The target was a thioredoxin family protein from Oceanospirillaceae, possibly a single domain of a larger protein.

Target sequence: MKRFISAGYRSLLVLMLSLTPAAYADTSSTSELYRLELQNTDNEAVDLSAYKGKILLLNFWATWCPPCVKEMPSMQRLRNHFSEQPFEIIAINIGESSTAVSSFLLELDTELTFPILLDEEGKSYQVFGIRGLPMTLLLDKQGELLSRTLGGKDWDSAASIQLVQAALNAEND

The binder was a 77-residue minibinder with the starting sequence: EKKEVLFLKYKDENGELQYFEFRKNKNGKPYSFELDEKEFKELLKKYKGKSYSLEVDEKNLTEDEIFDIFEKYLLKQ

The predicted pose of the binder on its target:
Amino acid sequence: MKRFISAGYRSLLVLMLSLTPAAYADTSSTSELYRLELQNTDNEAVDLSAYKGKILLLNFWATWCPPCVKEMPSMQRLRNHFSEQPFEIIAINIGESSTAVSSFLLELDTELTFPILLDEEGKSYQVFGIRGLPMTLLLDKQGELLSRTLGGKDWDSAASIQLVQAALNAEND
Amino acid sequence: EKKEVLFLKYKDENGELQYFEFRKNKNGKPYSFELDEKEFKELLKKYKGKSYSLEVDEKNLTEDEIFDIFEKYLLKQ
């Protein structure tokens, strides 16, 4: 039986018909992100805790993933749209070496200015429950999951801009 | 004979209609394109006889169920 919420919950509990998974509020995207030890393409360690306090768009990709590559220019345009706000994009490469990723980036027509980090061991698959690419997570300023997007899309669409803007507005209070 | 593309139409956990093109790399790792309805129909026509196509109407699907379908059609054939 679907758990129609009792009358004491009339409006609230109809909206909370899906509440039983609340025990899974500790998604792998929260504290586990800030504990990941990742390097950039120059093999320099990057302290992910430095991104606390920003809305994050966390993108998981690989050079063999055509939709991952196809969406990157739109991600750059999205970053440019929010460049003076507490918003950042972090692109995490899954399973590839710094040499392979650096060589690939030199061949791109689009200059990417957001951080590109390496997860050569592929820890992110298990940590974030990733089964296919691209996967993109929107996180609040505390690293809590706001949305989870499977597949490549246009990240500078009105809908995507509104999504990030709503996340920014919710954190102003 | 061997098909390398799955086109999937389904409702997600929120009841929202979704259209996807699933493919795999040479190592079987999945990747996907989100499509609108027009793109989905055009690609189905383009890949007629060269793709799997599935529409799931009977229930909303979780992400895990979507990948279980991918594995059934593109990995376990």
């Amino acid at each position: 039986m679907k758990r129609f919420i009792s009358a004491g919950y009339r409006s609230l509990l109809v909206l909370m018909l899906s509440l039983t998974p609340a025990a899974y509020a500790d998604t792998s995207s929260t504290s586990e992100l800030y504990r990941l030890e990742l390097q950039n393409t120059d093999n320099e360690a990057v302290d992910l805790s430095a991104y606390k306090g920003k809305i994050l768009l966390l993108n998981f990709w690989a050079t063999w993933c055509p939709p991952c590559v196809k969406e990157m220019p739109s991600m750059q345009r999205l970053r440019n749209h929010f460049s003076e706000q507490p918003f950042e994009i972090i692109a995490i490469n899954i399973g590839e070496s710094s040499t392979a990723v650096s060589s690939f980036l030199l061949e791109l027509d689009t200059e990417l200015t957001f951080p590109i980090l390496l997860d050569e061991e592929g820890k992110s698959y298990q940590v974030f429950g990733i089964r296919g690419l691209p996967m993109t997570l929107l996180l609040d300023k505390q690293g809590e999951l706001l949305s989870r997007t499977l597949g490549g899309k246009d990240w500078d669409s009105a809908a995507s801009i509104q999504l990030v803007q709503a996340a920014l507005n919710a954190e102003n209070d | 004979e061997k098909k390398e593309v799955l086109f999937l139409k389904y409702k997600d956990e929120n009841g929202e209609l979704q259209y996807f093109e699933f493919r795999k790399n040479k190592n079987g790792k999945p990747y996907s394109f989100e499509l609108d309805e027009k793109e989905f129909k055009e690609l189905l026509k383009k890949y007629k006889g060269k793709s799997y196509s599935l529409e799931v109407d009977e229930k909303n699907l979780t992400e895990d169920e979507i990948f279980d379908i991918f594995e059934k059609y593109l990995l376990k054939q």

The site on the target included Trp64, Pro66 and Pro67, the loop from Arg131 to Pro134, and the stretch from Arg148 to Lys153. The binder's third strand hydrogen-bonded to the backbone of target Leu133 and Gly152, its second strand touched target Trp64 and Leu150, and its second helix faced the two arginines. All structures and binding changes here came from a computational model, and none was measured.

With P30K applied to the starting design, predicted binding fell sharply. Binder Pro30, in the third strand, had rested on target Gly132 and made a backbone hydrogen bond to Leu133. The lysine design could not be placed reliably, so the rigid ring may have been holding the strand in shape for pairing.

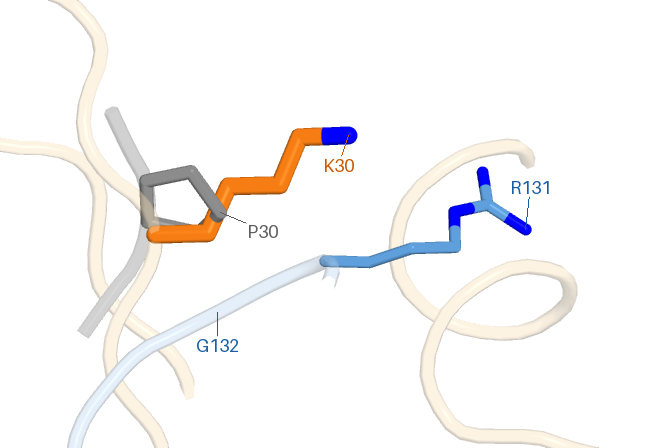
P30K laid onto the earlier pose near target Arg131 and Gly132, with the old side chain gray, the new one orange and target residues blue. Here and below, any dashes link polar atoms that lie close in one sampled model; the text follows the consensus of the predictions, so the two can differ.

N25W was predicted to impair binding severely. Binder Asn25, in the second strand, had lain against target Trp64. The tryptophan did too, but the binder shifted, perhaps to make room for the larger ring.

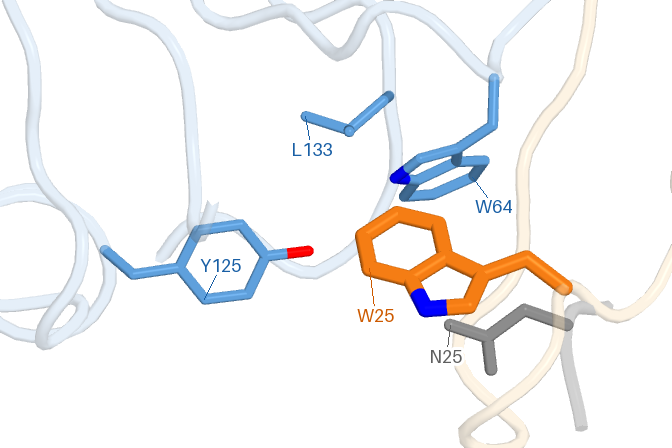
N25W near target Trp64, Tyr125 and Leu133, with the old binder laid onto the new pose.

The computed binding change for D64V was a large decrease. Binder Asp64, in the second helix, had formed a salt bridge with target Arg131 and a backbone hydrogen bond to it. With valine, no dependable binding position emerged. Its side chain offers the arginine no polar partner and sits poorly in helices, and either could have mattered.

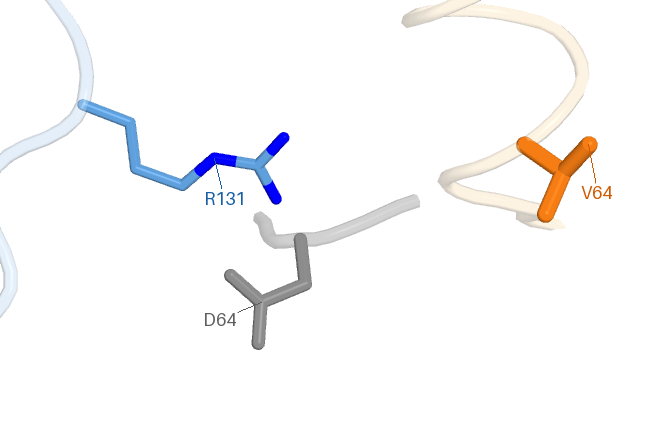
D64V laid onto the earlier pose beside target Arg131.

With K29Y+E63D+E71N applied, modelled binding was reduced. Binder Tyr29 touched target Trp64 as the lysine had, and Asp63 kept the salt bridge to target Arg148, but Asn71 lost the one to Arg131. The binder moved, bringing its Glu34 against target Lys153 while its Phe20 left Leu150, its Phe67 left Gly132 and its Asp64 lost the backbone bond to Arg131. No single mutation could be blamed.

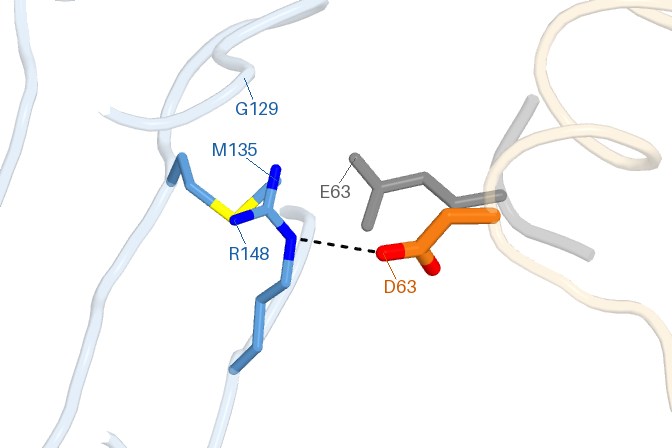
E63D with target Gly129, Met135 and Arg148.

S32A was expected to improve binding. In the third strand, binder Ala32 made the same backbone hydrogen bonds to target Leu133 and Gly152 as the serine, so the contacts did not explain the gain. A methyl group may be easier to bury there than a hydroxyl. This became the working design.

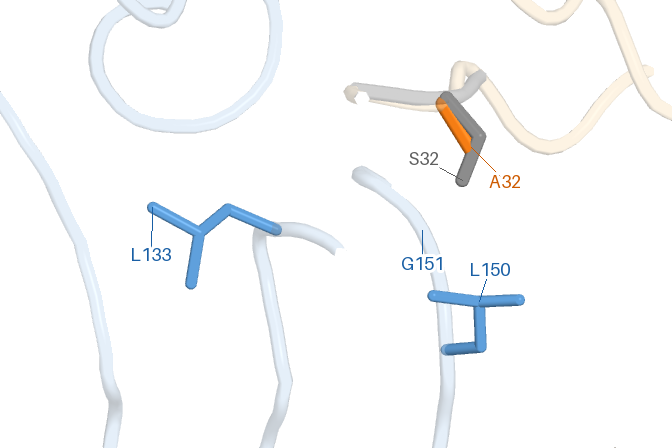
S32A with target Leu133, Leu150 and Gly151.

For K29F+F33Y+E34N, the prediction was an increase in binding. Binder Lys29 had touched only target Trp64, whereas Phe29 also reached Tyr125, Arg131, Gly132 and Leu133, plausibly burying more nonpolar surface. Binder Tyr33 stayed on target Pro67 but left Pro66. Binder Asn34 kept the backbone bond to target Gly152, gave up Lys153, and gained both contact with Gly151 and a hydrogen bond to the Leu150 backbone.

Binder Asp64 lost its backbone bond to target Arg131 and Asp68 lost its salt bridge, evidently at a tolerable cost. All three third-strand mutations were carried into the working design, with their individual contributions unresolved.

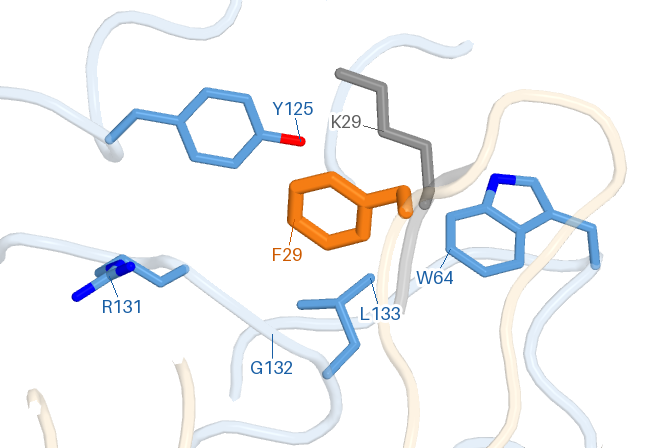
K29F among target Trp64, Tyr125, Arg131, Gly132 and Leu133.

With Y33F+N34E+F70Y applied, predicted binding weakened. Binder Phe33 regained target Pro66 and Asp68 regained its salt bridge to Arg131, but Glu34 lost the Leu150 hydrogen bond and the Gly151 contact. Binder position 70, in the second helix, made no lasting contact before or after. Since Phe29 was still present, the result hinted that Tyr33 or Asn34 mattered, although F70Y could have disturbed the binder itself.

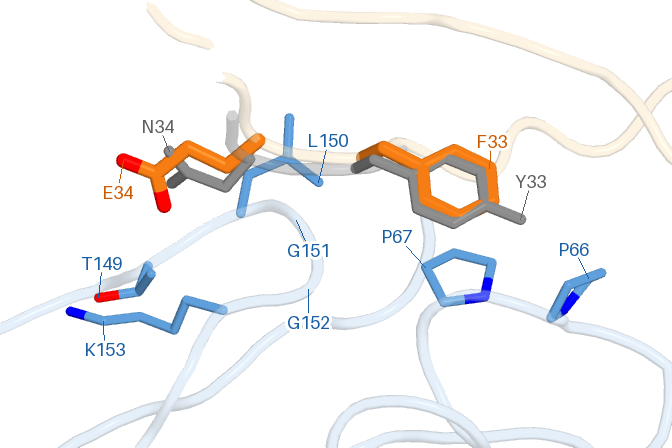
N34E and Y33F with target Pro66, Pro67 and Thr149 through Lys153.

A32P greatly impaired binding in the model. Binder Ala32 had paired with the backbone of target Leu133 and Gly152, whereas Pro32 only leaned on Leu150. The binder shifted, its Phe22 left target Leu150, and its Pro30 lost Gly132 and Leu133. Proline has no backbone NH to donate, which probably broke the strand pairing.

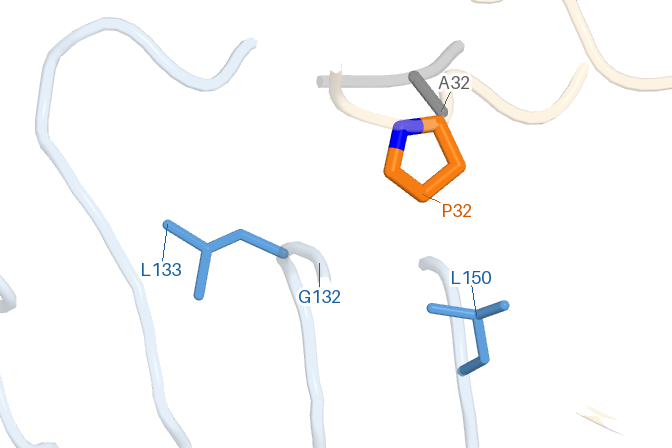
A32P near target Gly132, Leu133 and Leu150, with the old binder laid onto the new pose.

The modelled effect of F22W+Y31L+D64R was a steep drop in binding. Binder Phe22 had packed against target Leu150, Tyr31 against Trp64, Pro66 and Pro67, and Asp64 had paired with Arg131. No trustworthy complex was obtained. Added bulk, a missing aromatic ring and a positive charge facing arginine were all possible causes.

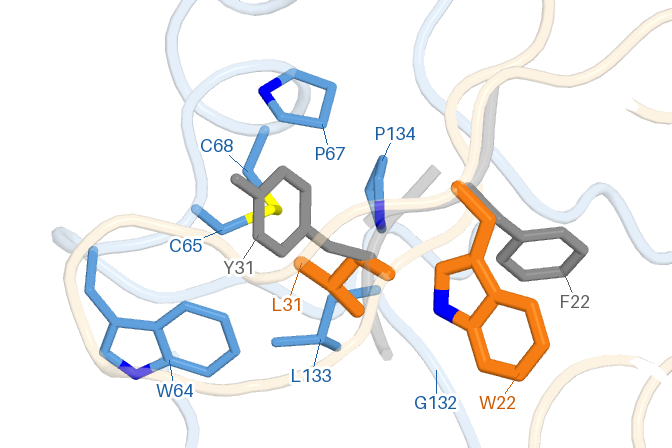
Y31L and F22W laid onto the earlier pose, with target residues including Trp64, Pro67, Leu133 and Pro134.

With N27D+Y33W+D57E applied, expected binding was about the same. Binder loop positions 27 and 57 had no stable hold on the target either way. Binder Trp33 extended beyond target Pro67 to Lys70, Glu71, Gly152 and Lys153. As the pose shifted, binder Asn34 traded packing on target Gly151 for hydrogen bonds to the Gly151 and Gly152 backbone, and Phe22 left Leu150. Gains and losses may have cancelled, and the working design stood.

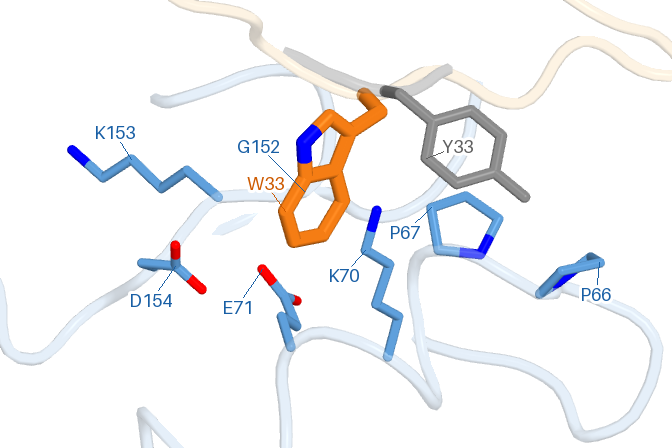
Y33W with target Pro66, Pro67, Lys70, Glu71 and Gly152 through Asp154.

Y10F made essentially no difference to predicted binding. Neither residue at this position in the binder's first strand engaged the target consistently. Binder Phe22 lost contact with target Leu150, which suggested that this contact was dispensable. The mutation was not kept.

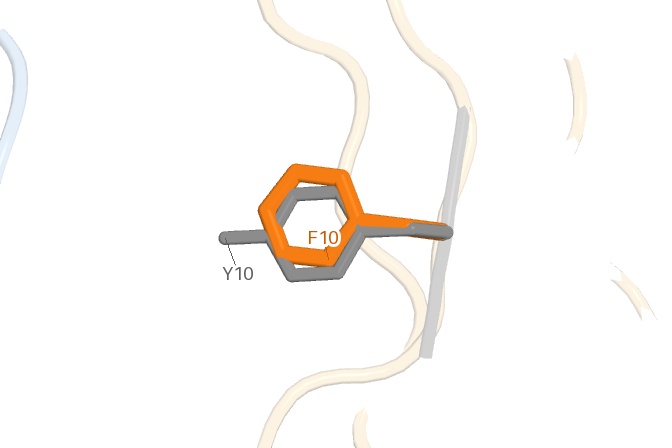
Y10F with the old binder laid onto the new pose and no target residue near enough to draw.

The computed binding change for Y33W+N34Q+E71D was negligible. Binder Trp33 again spread over the wider patch around target Pro67. Binder Gln34 preserved the hydrogen bonds to target Leu150 and Gly152 while exchanging Gly151 for Lys153, and binder Asp71 still bridged to Arg131. Binder Pro30 slipped off target Gly132. The larger ring again came with no net benefit, and the working design was unchanged.

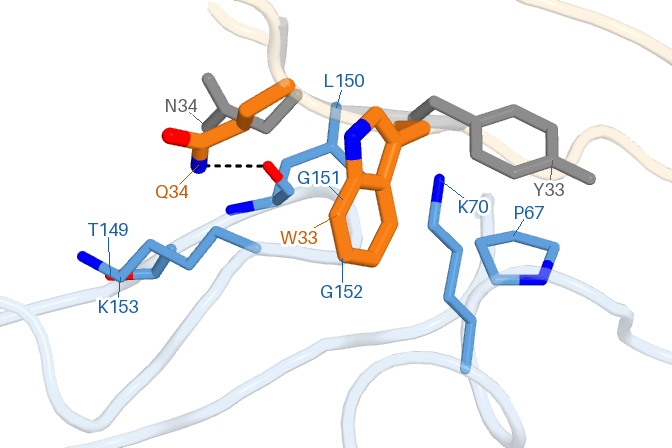
Y33W and N34Q with target Pro67, Lys70 and Thr149 through Lys153.

With F29R+Y33K+D68I applied, modelled binding was greatly reduced. Binder Arg29 kept none of the phenylalanine's contacts, and Lys33 lay on target Trp64 instead of Pro67. Binder Asp68 had only grazed target Arg131, and Ile68 made no regular contact. The binder took a different pose altogether, perhaps because positive charges had replaced aromatic rings at a site already carrying arginines and lysines.

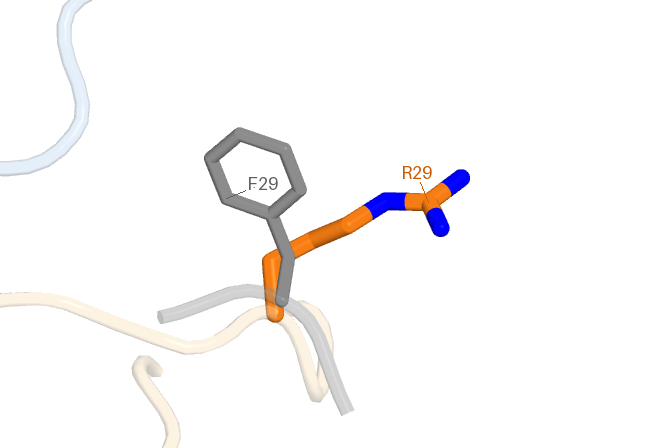
F29R with the old binder laid onto the new pose and no target residue near enough to draw.

N34Q alone was predicted to leave binding about level. Binder Gln34 kept the asparagine's contacts with target Leu150, Gly151 and Gly152 and also reached Lys153. Either amide can donate a hydrogen bond to a backbone carbonyl, which may explain the tolerance. Asn34 stayed in the working design.

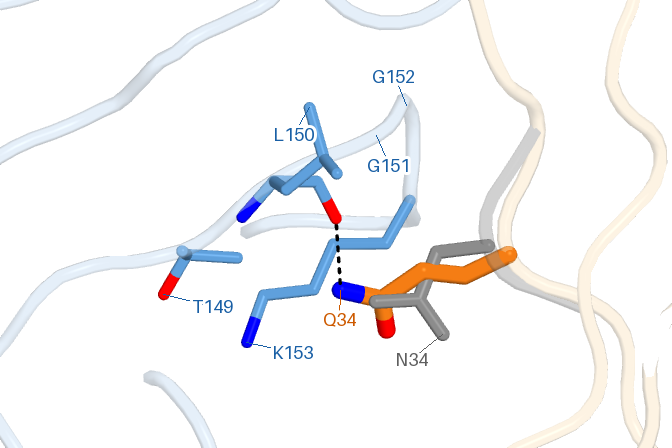
N34Q beside target Thr149 through Lys153.

For D64N, the model gave no appreciable change in binding. Binder Asn64 replaced the salt bridge to target Arg131 with a hydrogen bond. Set beside the earlier valine, this suggested that a polar side chain mattered more here than a negative charge. Asp64 was retained.

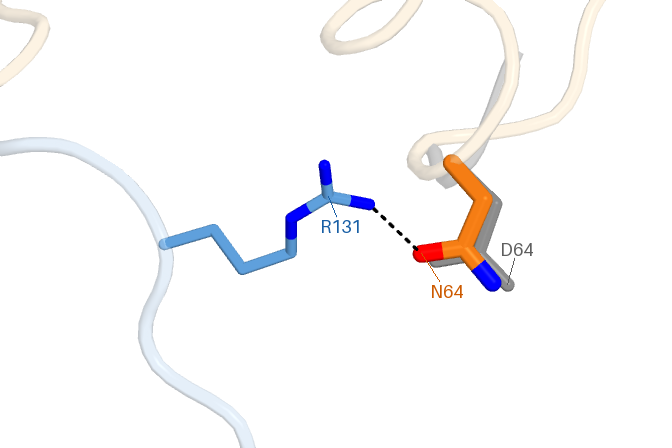
D64N beside target Arg131.

The best design overall was K29F+S32A+F33Y+E34N, with a confidently modelled interface and better predicted binding than the start.

Final sequence: EKKEVLFLKYKDENGELQYFEFRKNKNGFPYAYNLDEKEFKELLKKYKGKSYSLEVDEKNLTEDEIFDIFEKYLLKQ

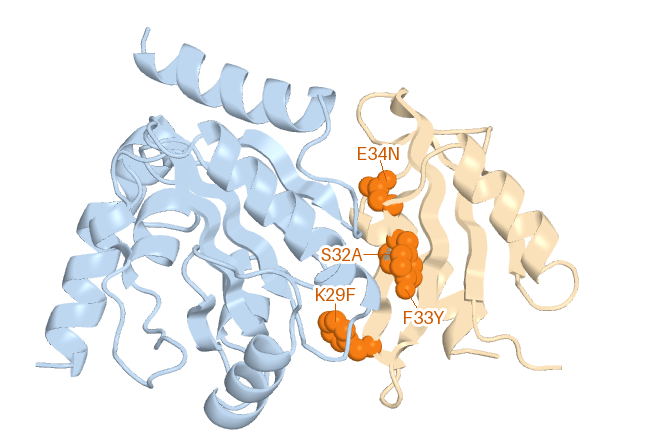
The final complex, with the target pale blue, the binder pale orange and the side chains that differ from the start as orange spheres.

The predictions favored a binder whose third strand paired with the backbone of target Leu133 and Gly152, with proline at binder position 30 and alanine at 32. The best design surrounded that pairing with aromatic rings: Phe29 by target Trp64 and the Arg131 loop, Tyr31 on Trp64 and the neighboring prolines, and Tyr33 on Pro67, where tryptophan also appeared acceptable. Binder position 34 suited an amide, asparagine or glutamine, able to reach the target Leu150 backbone.

Outside that strand, binder Phe20 and Phe67 covered target Leu150, though neither was varied. Acidic residues at binder positions 63 and 71 met target Arg148 and Arg131, and position 64 did equally well with aspartate or asparagine. The predictions argued against tryptophan at binder position 25, lysine at 30, proline at 32 and valine at 64. Less certainly, since they were seen only in combinations, they also disfavored positive charges at 29, 33 and 64, loss of the ring at 31 and loss of the acid at 71.